# Side-chain swaps in a nanobody against Cafeteria roenbergensis ferroxidase

The target was ferroxidase from Cafeteria roenbergensis.

Target sequence: MALATAEKRGAPMQFSQRFIASECAAEPVSELNEAEFHGIADDLLEDLEGRLDALDDFLDDAELTNSQGVLTASLGDKGTYVLNKQTPNRQVWWSSPVSGPKRFYWNAEEKKWMGTRDGTELVSLLRRELKQLLGSEFEL

Starting nanobody, numbered sequentially rather than by an antibody scheme: QVQLVESGGGLVQAGGSLRLSCAASGFDISTIIQYWYRQAPGKEREWVAAIVAIRGSKEYADSVKGRFTISRDNAKNTVYLQMNSLKPEDTAVYYCYVYAGKDYWGQGTQVTVSA

Structure prediction before any mutation:
Amino acid sequence: MALATAEKRGAPMQFSQRFIASECAAEPVSELNEAEFHGIADDLLEDLEGRLDALDDFLDDAELTNSQGVLTASLGDKGTYVLNKQTPNRQVWWSSPVSGPKRFYWNAEEKKWMGTRDGTELVSLLRRELKQLLGSEFEL
Amino acid sequence: QVQLVESGGGLVQAGGSLRLSCAASGFDISTIIQYWYRQAPGKEREWVAAIVAIRGSKEYADSVKGRFTISRDNAKNTVYLQMNSLKPEDTAVYYCYVYAGKDYWGQGTQVTVSA
């Protein structure tokens, strides 16, 4: 409980410190119904698959699969990304060799996938991490 | 055909421990993310933990972090949830879940923690 401190501090919203006294910090949830979630999540995975096709230009041993709601991008010795739909929460699960596990929800106002804990935008994070892993700019 | 079967639930006193198992068939747990959910009486089903089978990366809901540990045995195609320092608030039916083209749920296993 995050410094939560149900007991004291905090910050994303001033009053949130007090409200967490009796509640766990709630993670954002998409307002999507199930069909909308699948459409938007599949669009994400398909878009990322298409963009990541260029990994072959950087790595001899890159492998990319997108099947049954699981996108896997293996970067050889640099590690493996896995993204998977998590329907009950309307979230996309993310596993990164750099940032570890994260969960992303669809933010309809921003029209972006945002991290549940830190508000990081998914595509921007992936771009930064690929630049770190590949040592050069990857067009994402 | 994908199937998930939970086991290991039971009655335990507060402070005790239980280990749940989720035996999977019809897919290889090493290729997907496996999740645990739970549902207490009168409440909505809530996420508890997840493991990325390829990498072994793990994440937990804040309410169980530090007390529960998810793990796997790829040879047995089974995922485990070790639950320590159990509290009455952990009383729920525990489900394993995966998404592999569609949603798959196990039948659930009851965990009851008495004060």
């Amino acid at each position: 409980m995050a410094l939560a401190t149900a007991e004291k501090r905090g910050a994303p919203m001033q009053f949130s410190q007090r409200f967490i006294a009796s509640e766990c910090a709630a993670e954002p949830v998409s307002e999507l119904n199930e069909a909308e979630f699948h459409g938007i999540a599949d669009d994400l995975l398909e878009d990322l698959e298409g963009r990541l096709d260029a990994l072959d230009d950087f790595l001899d041993d890159a492998e990319l699969t997108n099947s049954q709601g699981v996108l896997t991008a293996s970067l050889g010795d640099k590690g493996t990304y896995v993204l998977n739909k998590q329907t009950p929460n309307r979230q996309v699960w993310w596993s990164s060799p750099v940032s570890g596990p994260k969960r992303f929800y669809w933010n309809a106002e921003e029209k972006k996938w945002m991290g549940t804990r830190d508000g990081t935008e998914l595509v921007s994070l992936l771009r930064r991490e690929l630049k770190q892993l590949l040592g050069s700019e990857f067009e994402l | 055909q994908v199937q998930l079967v939970e086991s290991g639930g039971g009655l335990v006193q507060a402070g005790g421990s239980l280990r749940l198992s989720c035996a999977a068939s019809g897919f290889d747990i090493s290729t997907i993310i496996q999740y645990w959910y739970r549902q207490a009486p009168g409440k909505e089903r809530e996420w508890v933990a997840a493991i990325v089978a390829i990498r072994g990366s793990k994440e937990y809901a804040d309410s169980v972090k530090g007390r529960f540990t998810i793990s796997r045995d790829n040879a047995k195609n089974t995922v485990y949830l070790q639950m320590n320092s159990l509290k009455p608030e952990d009383t729920a039916v525990y489900y394993c879940y995966v998404y592999a083209g569609k949603d798959y749920w196990g039948q659930g296993t009851q965990v009851t923690v008495s004060a």

All structures and binding effects described here were computed, not measured.

## 1. Y97V+A100Q

In the binder's CDR3, Tyr97 hydrogen-bonded to the backbone of target Thr87 and rested against Pro88, while Ala100 grazed target Gln68. Applied to the starting design, Y97V+A100Q was predicted to strongly disfavor binding, and the start remained the current lead. No reliable pose emerged. Valine lacks tyrosine's reach and hydroxyl, but either swap could have been responsible.

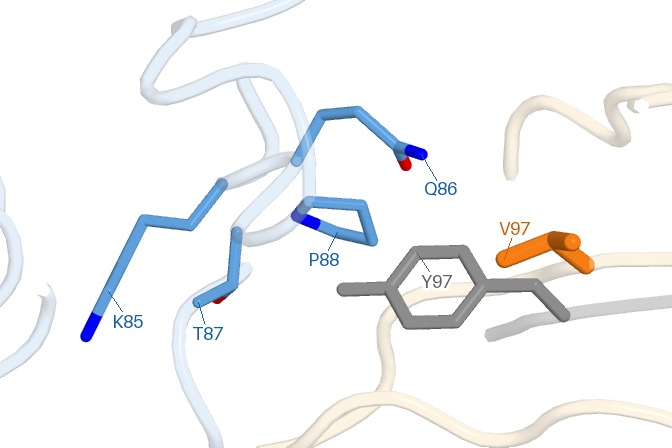
Y97V is shown near target Thr87 and Pro88, with the old side chain gray, the new one orange and target residues blue. Only one of the repeated predictions is pictured each time, with dashes for its possible hydrogen bonds; the description keeps to bonds found in a majority of the models.

## 2. Y97L

This trial changed only binder Tyr97, the partner of target Thr87 and Pro88. With Y97L, the binder ended up with far worse predicted binding, and the swap was dropped. The complex could not be modelled with confidence. Hydrophobic bulk alone seemed insufficient here, suggesting a need for the ring, its hydroxyl or both.

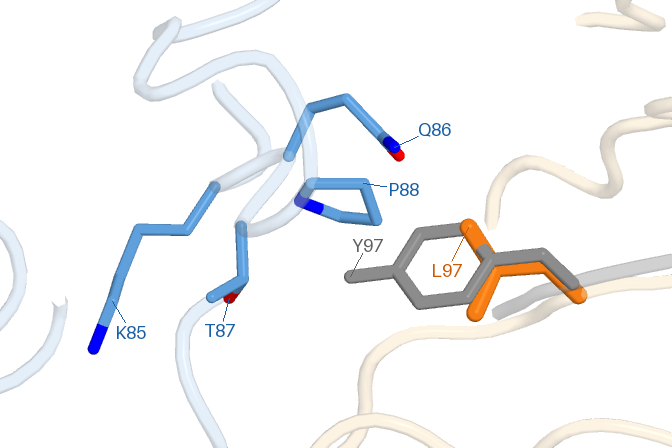
Y97L is shown with target Lys85, Gln86, Thr87 and Pro88.

## 3. D103E

Binder Asp103, in CDR3, hydrogen-bonded to and packed against target Thr87, close to the like-charged Glu34. The D103E variant looked like a far worse binder than the current lead in the model and was discarded. It had no dependable pose. Since the charge was unchanged, the longer side chain may have fitted poorly against Thr87.

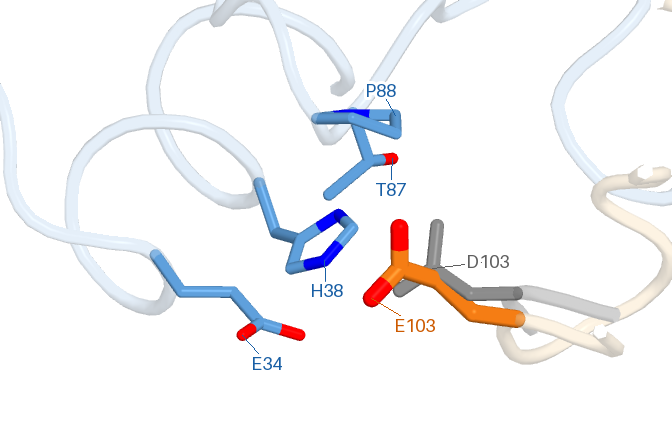
D103E is shown with target Glu34, His38, Thr87 and Pro88.

## 4. Y99D+A100G

Binder Tyr99, in CDR3, lay against target His38, Gln68, Gly69 and Lys85, hydrogen-bonding to Lys85 and, through its backbone, to Asn84. Binder Ala100 only brushed target Gln68. Y99D+A100G amounted to a large predicted downgrade and was not kept. Its placement on the target was uncertain. Lost ring packing or a looser loop could each have contributed.

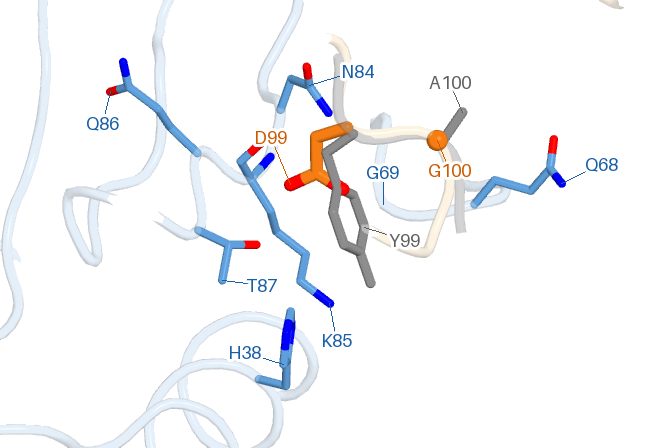
Y99D+A100G is overlaid on the earlier design's pose, near target His38, Gln68, Gly69 and Lys85.

## 5. I33V

Binder Ile33, in CDR1, packed on the target's strand residues Val82, Asn84 and Trp93. I33V rendered the binder more potent in the prediction, and this variant became the current lead.

Val33 gave up target Val82, kept the other packing and added a backbone hydrogen bond to Asn84. Binder Ser57 gained a hydrogen bond to target Ser95. Meanwhile, binder Tyr35 lost its bond to target Asn84, and both it and binder Trp47 lost packing on target Trp93. The smaller side chain may have let the backbone settle closer to the strand.

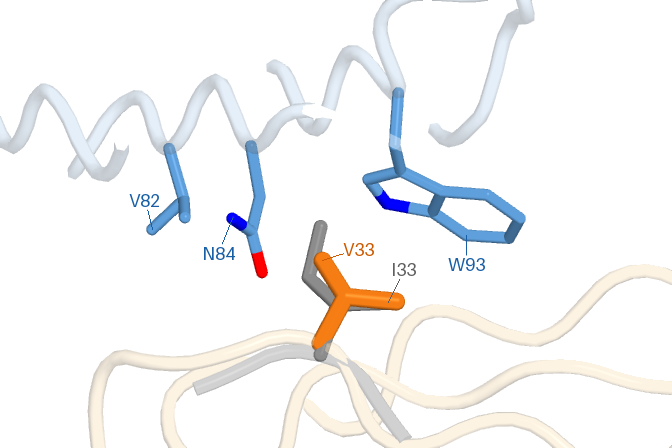
I33V is shown with target Val82, Asn84 and Trp93.

## 6. Y99D

This swap replaced only binder Tyr99, which contacted target His38, Gln68, Gly69, Asn84 and Lys85. Applied to the current lead, Y99D was computed to disfavor binding heavily and was set aside. No credible pose resulted, even with binder Ala100 intact. Aspartate could in principle pair with target Lys85, but it probably could not replace the ring's broad packing.

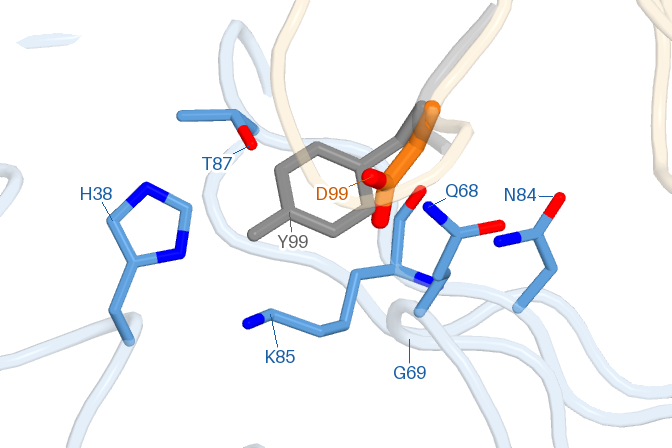
Y99D is overlaid on the earlier design's pose, near target His38, Gln68, Gly69 and Lys85.

## 7. G101Y

Binder Gly101, in CDR3, formed a backbone-to-backbone hydrogen bond with target Gln68. With G101Y, modelled binding ended up far worse, and glycine was retained. The variant could not be placed reliably. Glycine permits close approaches and unusual backbone angles, either of which tyrosine may have prevented.

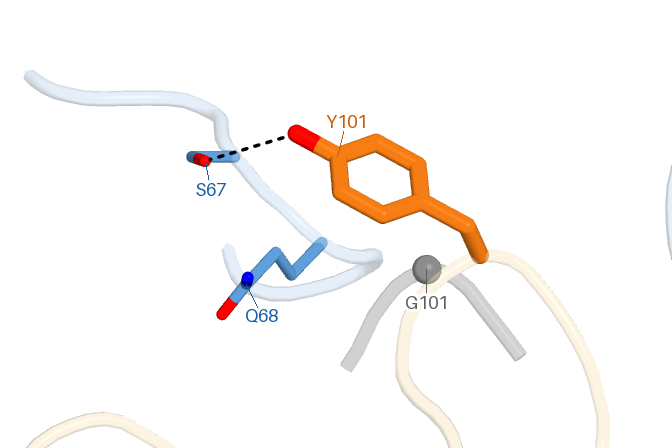
G101Y is shown with target Ser67 and Gln68.

## 8. K58A

Binder Lys58, in CDR2, made only glancing contact with target Trp93 and Pro101. The K58A variant looked like a better binder in the model and became the current lead. Ala58 still skimmed target Pro101, and binder Tyr35 regained packing on target Trp93. The contacts at position 58 did not explain the gain, which may have been indirect.

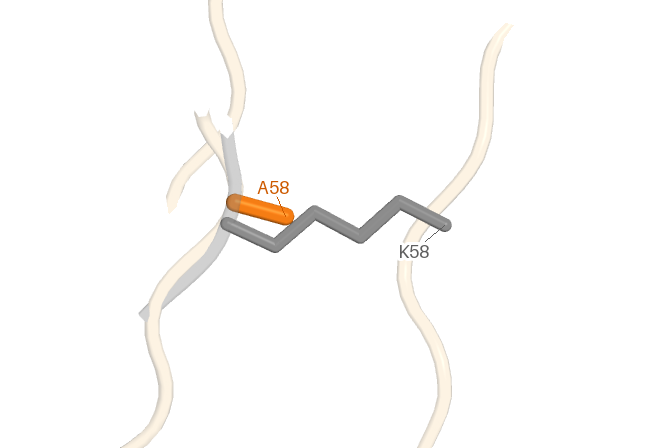
K58A is shown with no target residue close enough to draw.

## 9. R55N

Binder Arg55, in CDR2, had no persistent target contact in the current lead. R55N amounted to a neutral swap for predicted binding and was not adopted. Asn55 hydrogen-bonded to target Ser95, but this added bond brought no evident benefit.

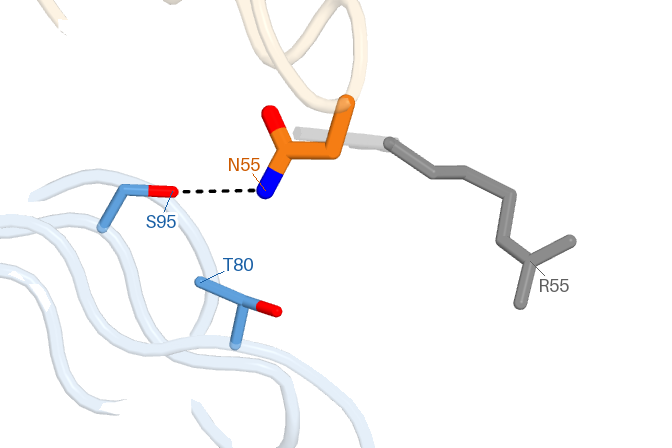
R55N is shown with target Thr80 and Ser95.

## 10. A58N

Binder Ala58 lay just within reach of target Pro101. A58N rendered the binder neither more nor less potent in the prediction, so alanine stayed. Asn58 made the same marginal contact, suggesting that its amide had little to engage.

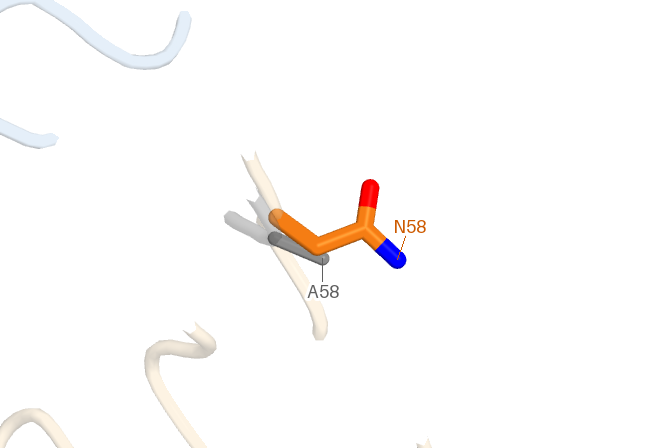
A58N is shown with no target residue near enough to include.

## 11. Y35F+S57D

Binder Tyr35, in CDR1, packed on target Gln86 and Trp93, while Ser57, in CDR2, by now only grazed target Ser95 and Pro101. Applied to the current lead, Y35F+S57D was predicted to favor binding, and both swaps were carried forward.

Phe35 preserved the ring's packing. Asp57 hydrogen-bonded to target Ser95 and packed against it, Gly100 and Pro101. Binder Arg55 now hydrogen-bonded to target Ser95 and the Ser96 backbone and packed on Ser96, while binder Ile54 lost contact with target Thr80. A carboxylate is a good acceptor for a serine hydroxyl and may have helped seat CDR2, although neither swap was tested alone.

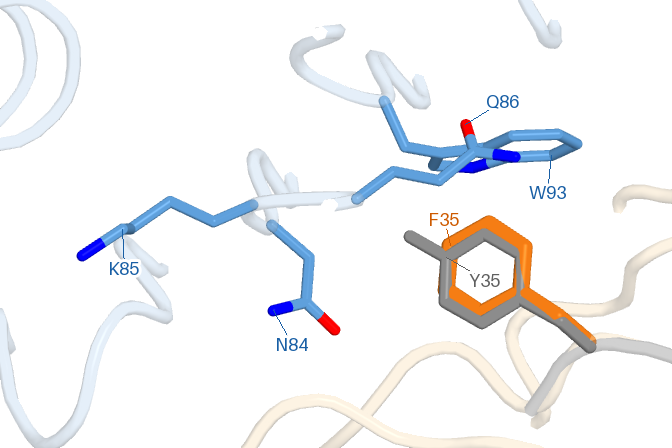
Y35F is shown with target Asn84, Lys85, Gln86 and Trp93.

## 12. Y99K+D103Y

Binder Tyr99 lay among target His38, Gln68, Gly69 and Lys85, and binder Asp103 hydrogen-bonded to target Thr87. With Y99K+D103Y, the binder ended up with much worse computed binding, and the pair was rejected. No trustworthy pose was found. Lysine put a positive charge where the ring had met target Lys85, and tyrosine may have crowded Thr87, but their effects could not be separated.

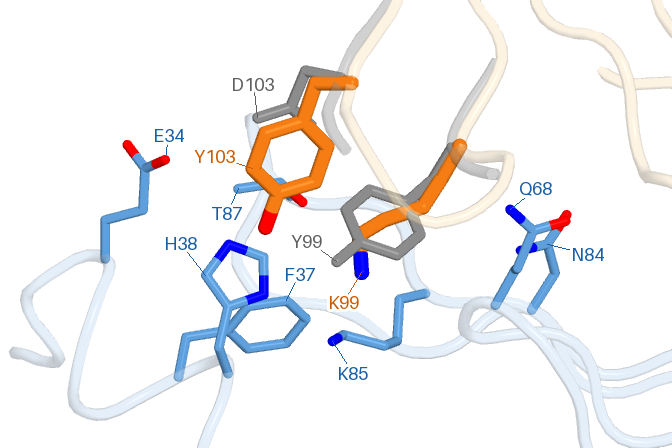
Y99K+D103Y is overlaid on the earlier design's pose, near target Glu34, His38, Lys85 and Thr87.

## 13. T31R

Binder Thr31, in CDR1, made slight contact with target Val70. The T31R variant looked neither better nor worse than the current lead in predicted binding and was not taken up. Arg31 also just brushed Val70, so its added length and charge probably faced solvent.

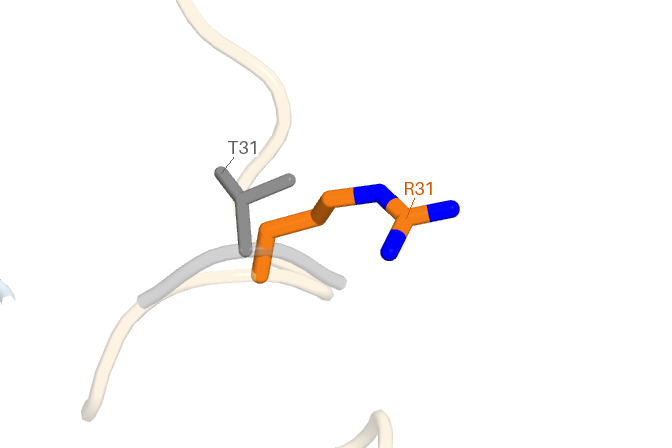
T31R is shown without target residues, none being close enough.

## 14. A50P+R55K

In the binder's CDR2, Ala50 packed on target Trp93. Binder Arg55 lay along target Ser95, Ser96 and Pro97, hydrogen-bonding to Ser95 and the Ser96 backbone. A50P+R55K amounted to a predicted downgrade and was discarded.

Pro50 still met target Trp93, now joined by binder Val52. Lys55 kept the bond to target Ser95 but traded Ser96 and Pro97 for packing and a hydrogen bond to the backbone at Thr80. Binder Asp57 lost packing on target Gly100 and Pro101, as did binder Tyr37 on target Asn89. Proline may have strained its strand, though the lysine could also have contributed.

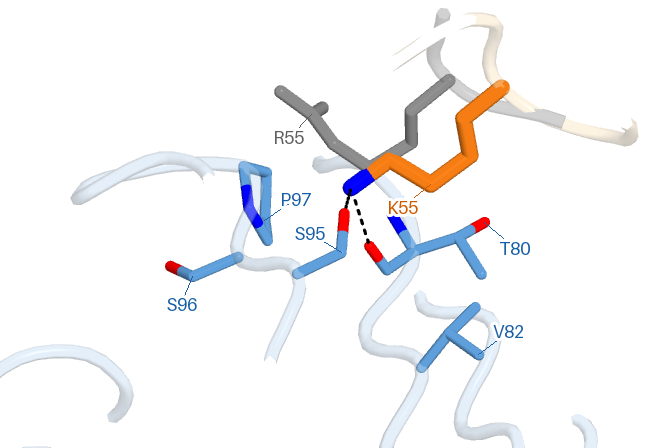
R55K is shown with target Thr80, Val82, Ser95, Ser96 and Pro97.

## 15. I32F+R55N

Binder Ile32, in CDR1, rested on target Val70, and binder Arg55 engaged target Ser95, Ser96 and Pro97. I32F+R55N left predicted potency about the same, and the current lead stood.

Phe32 reached target Gln68 as well as Val70, while Asn55 kept only a hydrogen bond to target Ser95. Binder Val52 gained packing on target Trp93 and Ser95, and binder Asp57 lost it on target Gly100 and Pro101. The gains and losses may have cancelled.

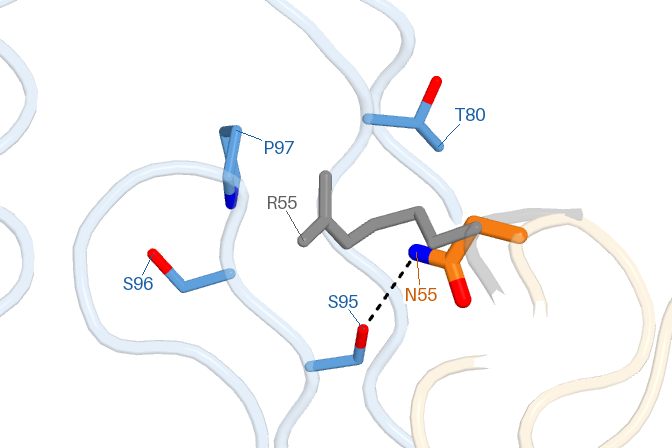
R55N is shown with target Thr80, Ser95, Ser96 and Pro97.

## The final design and the target's preferences

The best design came from trial 11 and carried I33V+Y35F+S57D+K58A. Its interface was modelled with confidence, and its predicted binding was far better than that of the start.

Final sequence: QVQLVESGGGLVQAGGSLRLSCAASGFDISTIVQFWYRQAPGKEREWVAAIVAIRGDAEYADSVKGRFTISRDNAKNTVYLQMNSLKPEDTAVYYCYVYAGKDYWGQGTQVTVSA

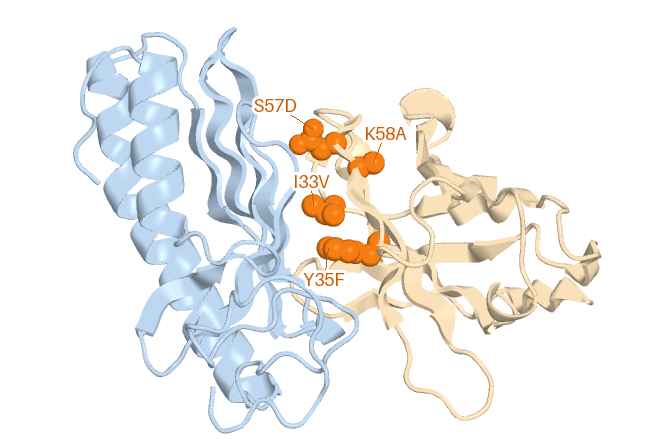
The final complex is shown with the target pale blue, the binder pale orange and the side chains that differ from the start as orange spheres.

The predictions favored preserving the binder's CDR3 contacts: Tyr97 and a short Asp103 at target Thr87, the Tyr99 ring between target His38 and Lys85, and Gly101 against target Gln68. Around target Asn84 and Trp93, they favored a compact Val33 and, as a pair, aromatic Phe35 with Asp57 accepting a hydrogen bond from target Ser95. Alanine or asparagine served at binder position 58, where alanine outperformed lysine. Position 31 tolerated arginine, and position 55 asparagine.

Binder framework residues also contributed, though none was varied: Tyr37 at target Gln86, Pro88 and Asn89, Trp47 at target Trp93 and Arg103, and Trp105 at target Pro88. Binder Glu59 and Asp62 formed salt bridges with target Arg117.

The predictions argued against aliphatic residues at binder position 97, charged ones at 99, added bulk at 101 or 103, and Pro50 combined with Lys55.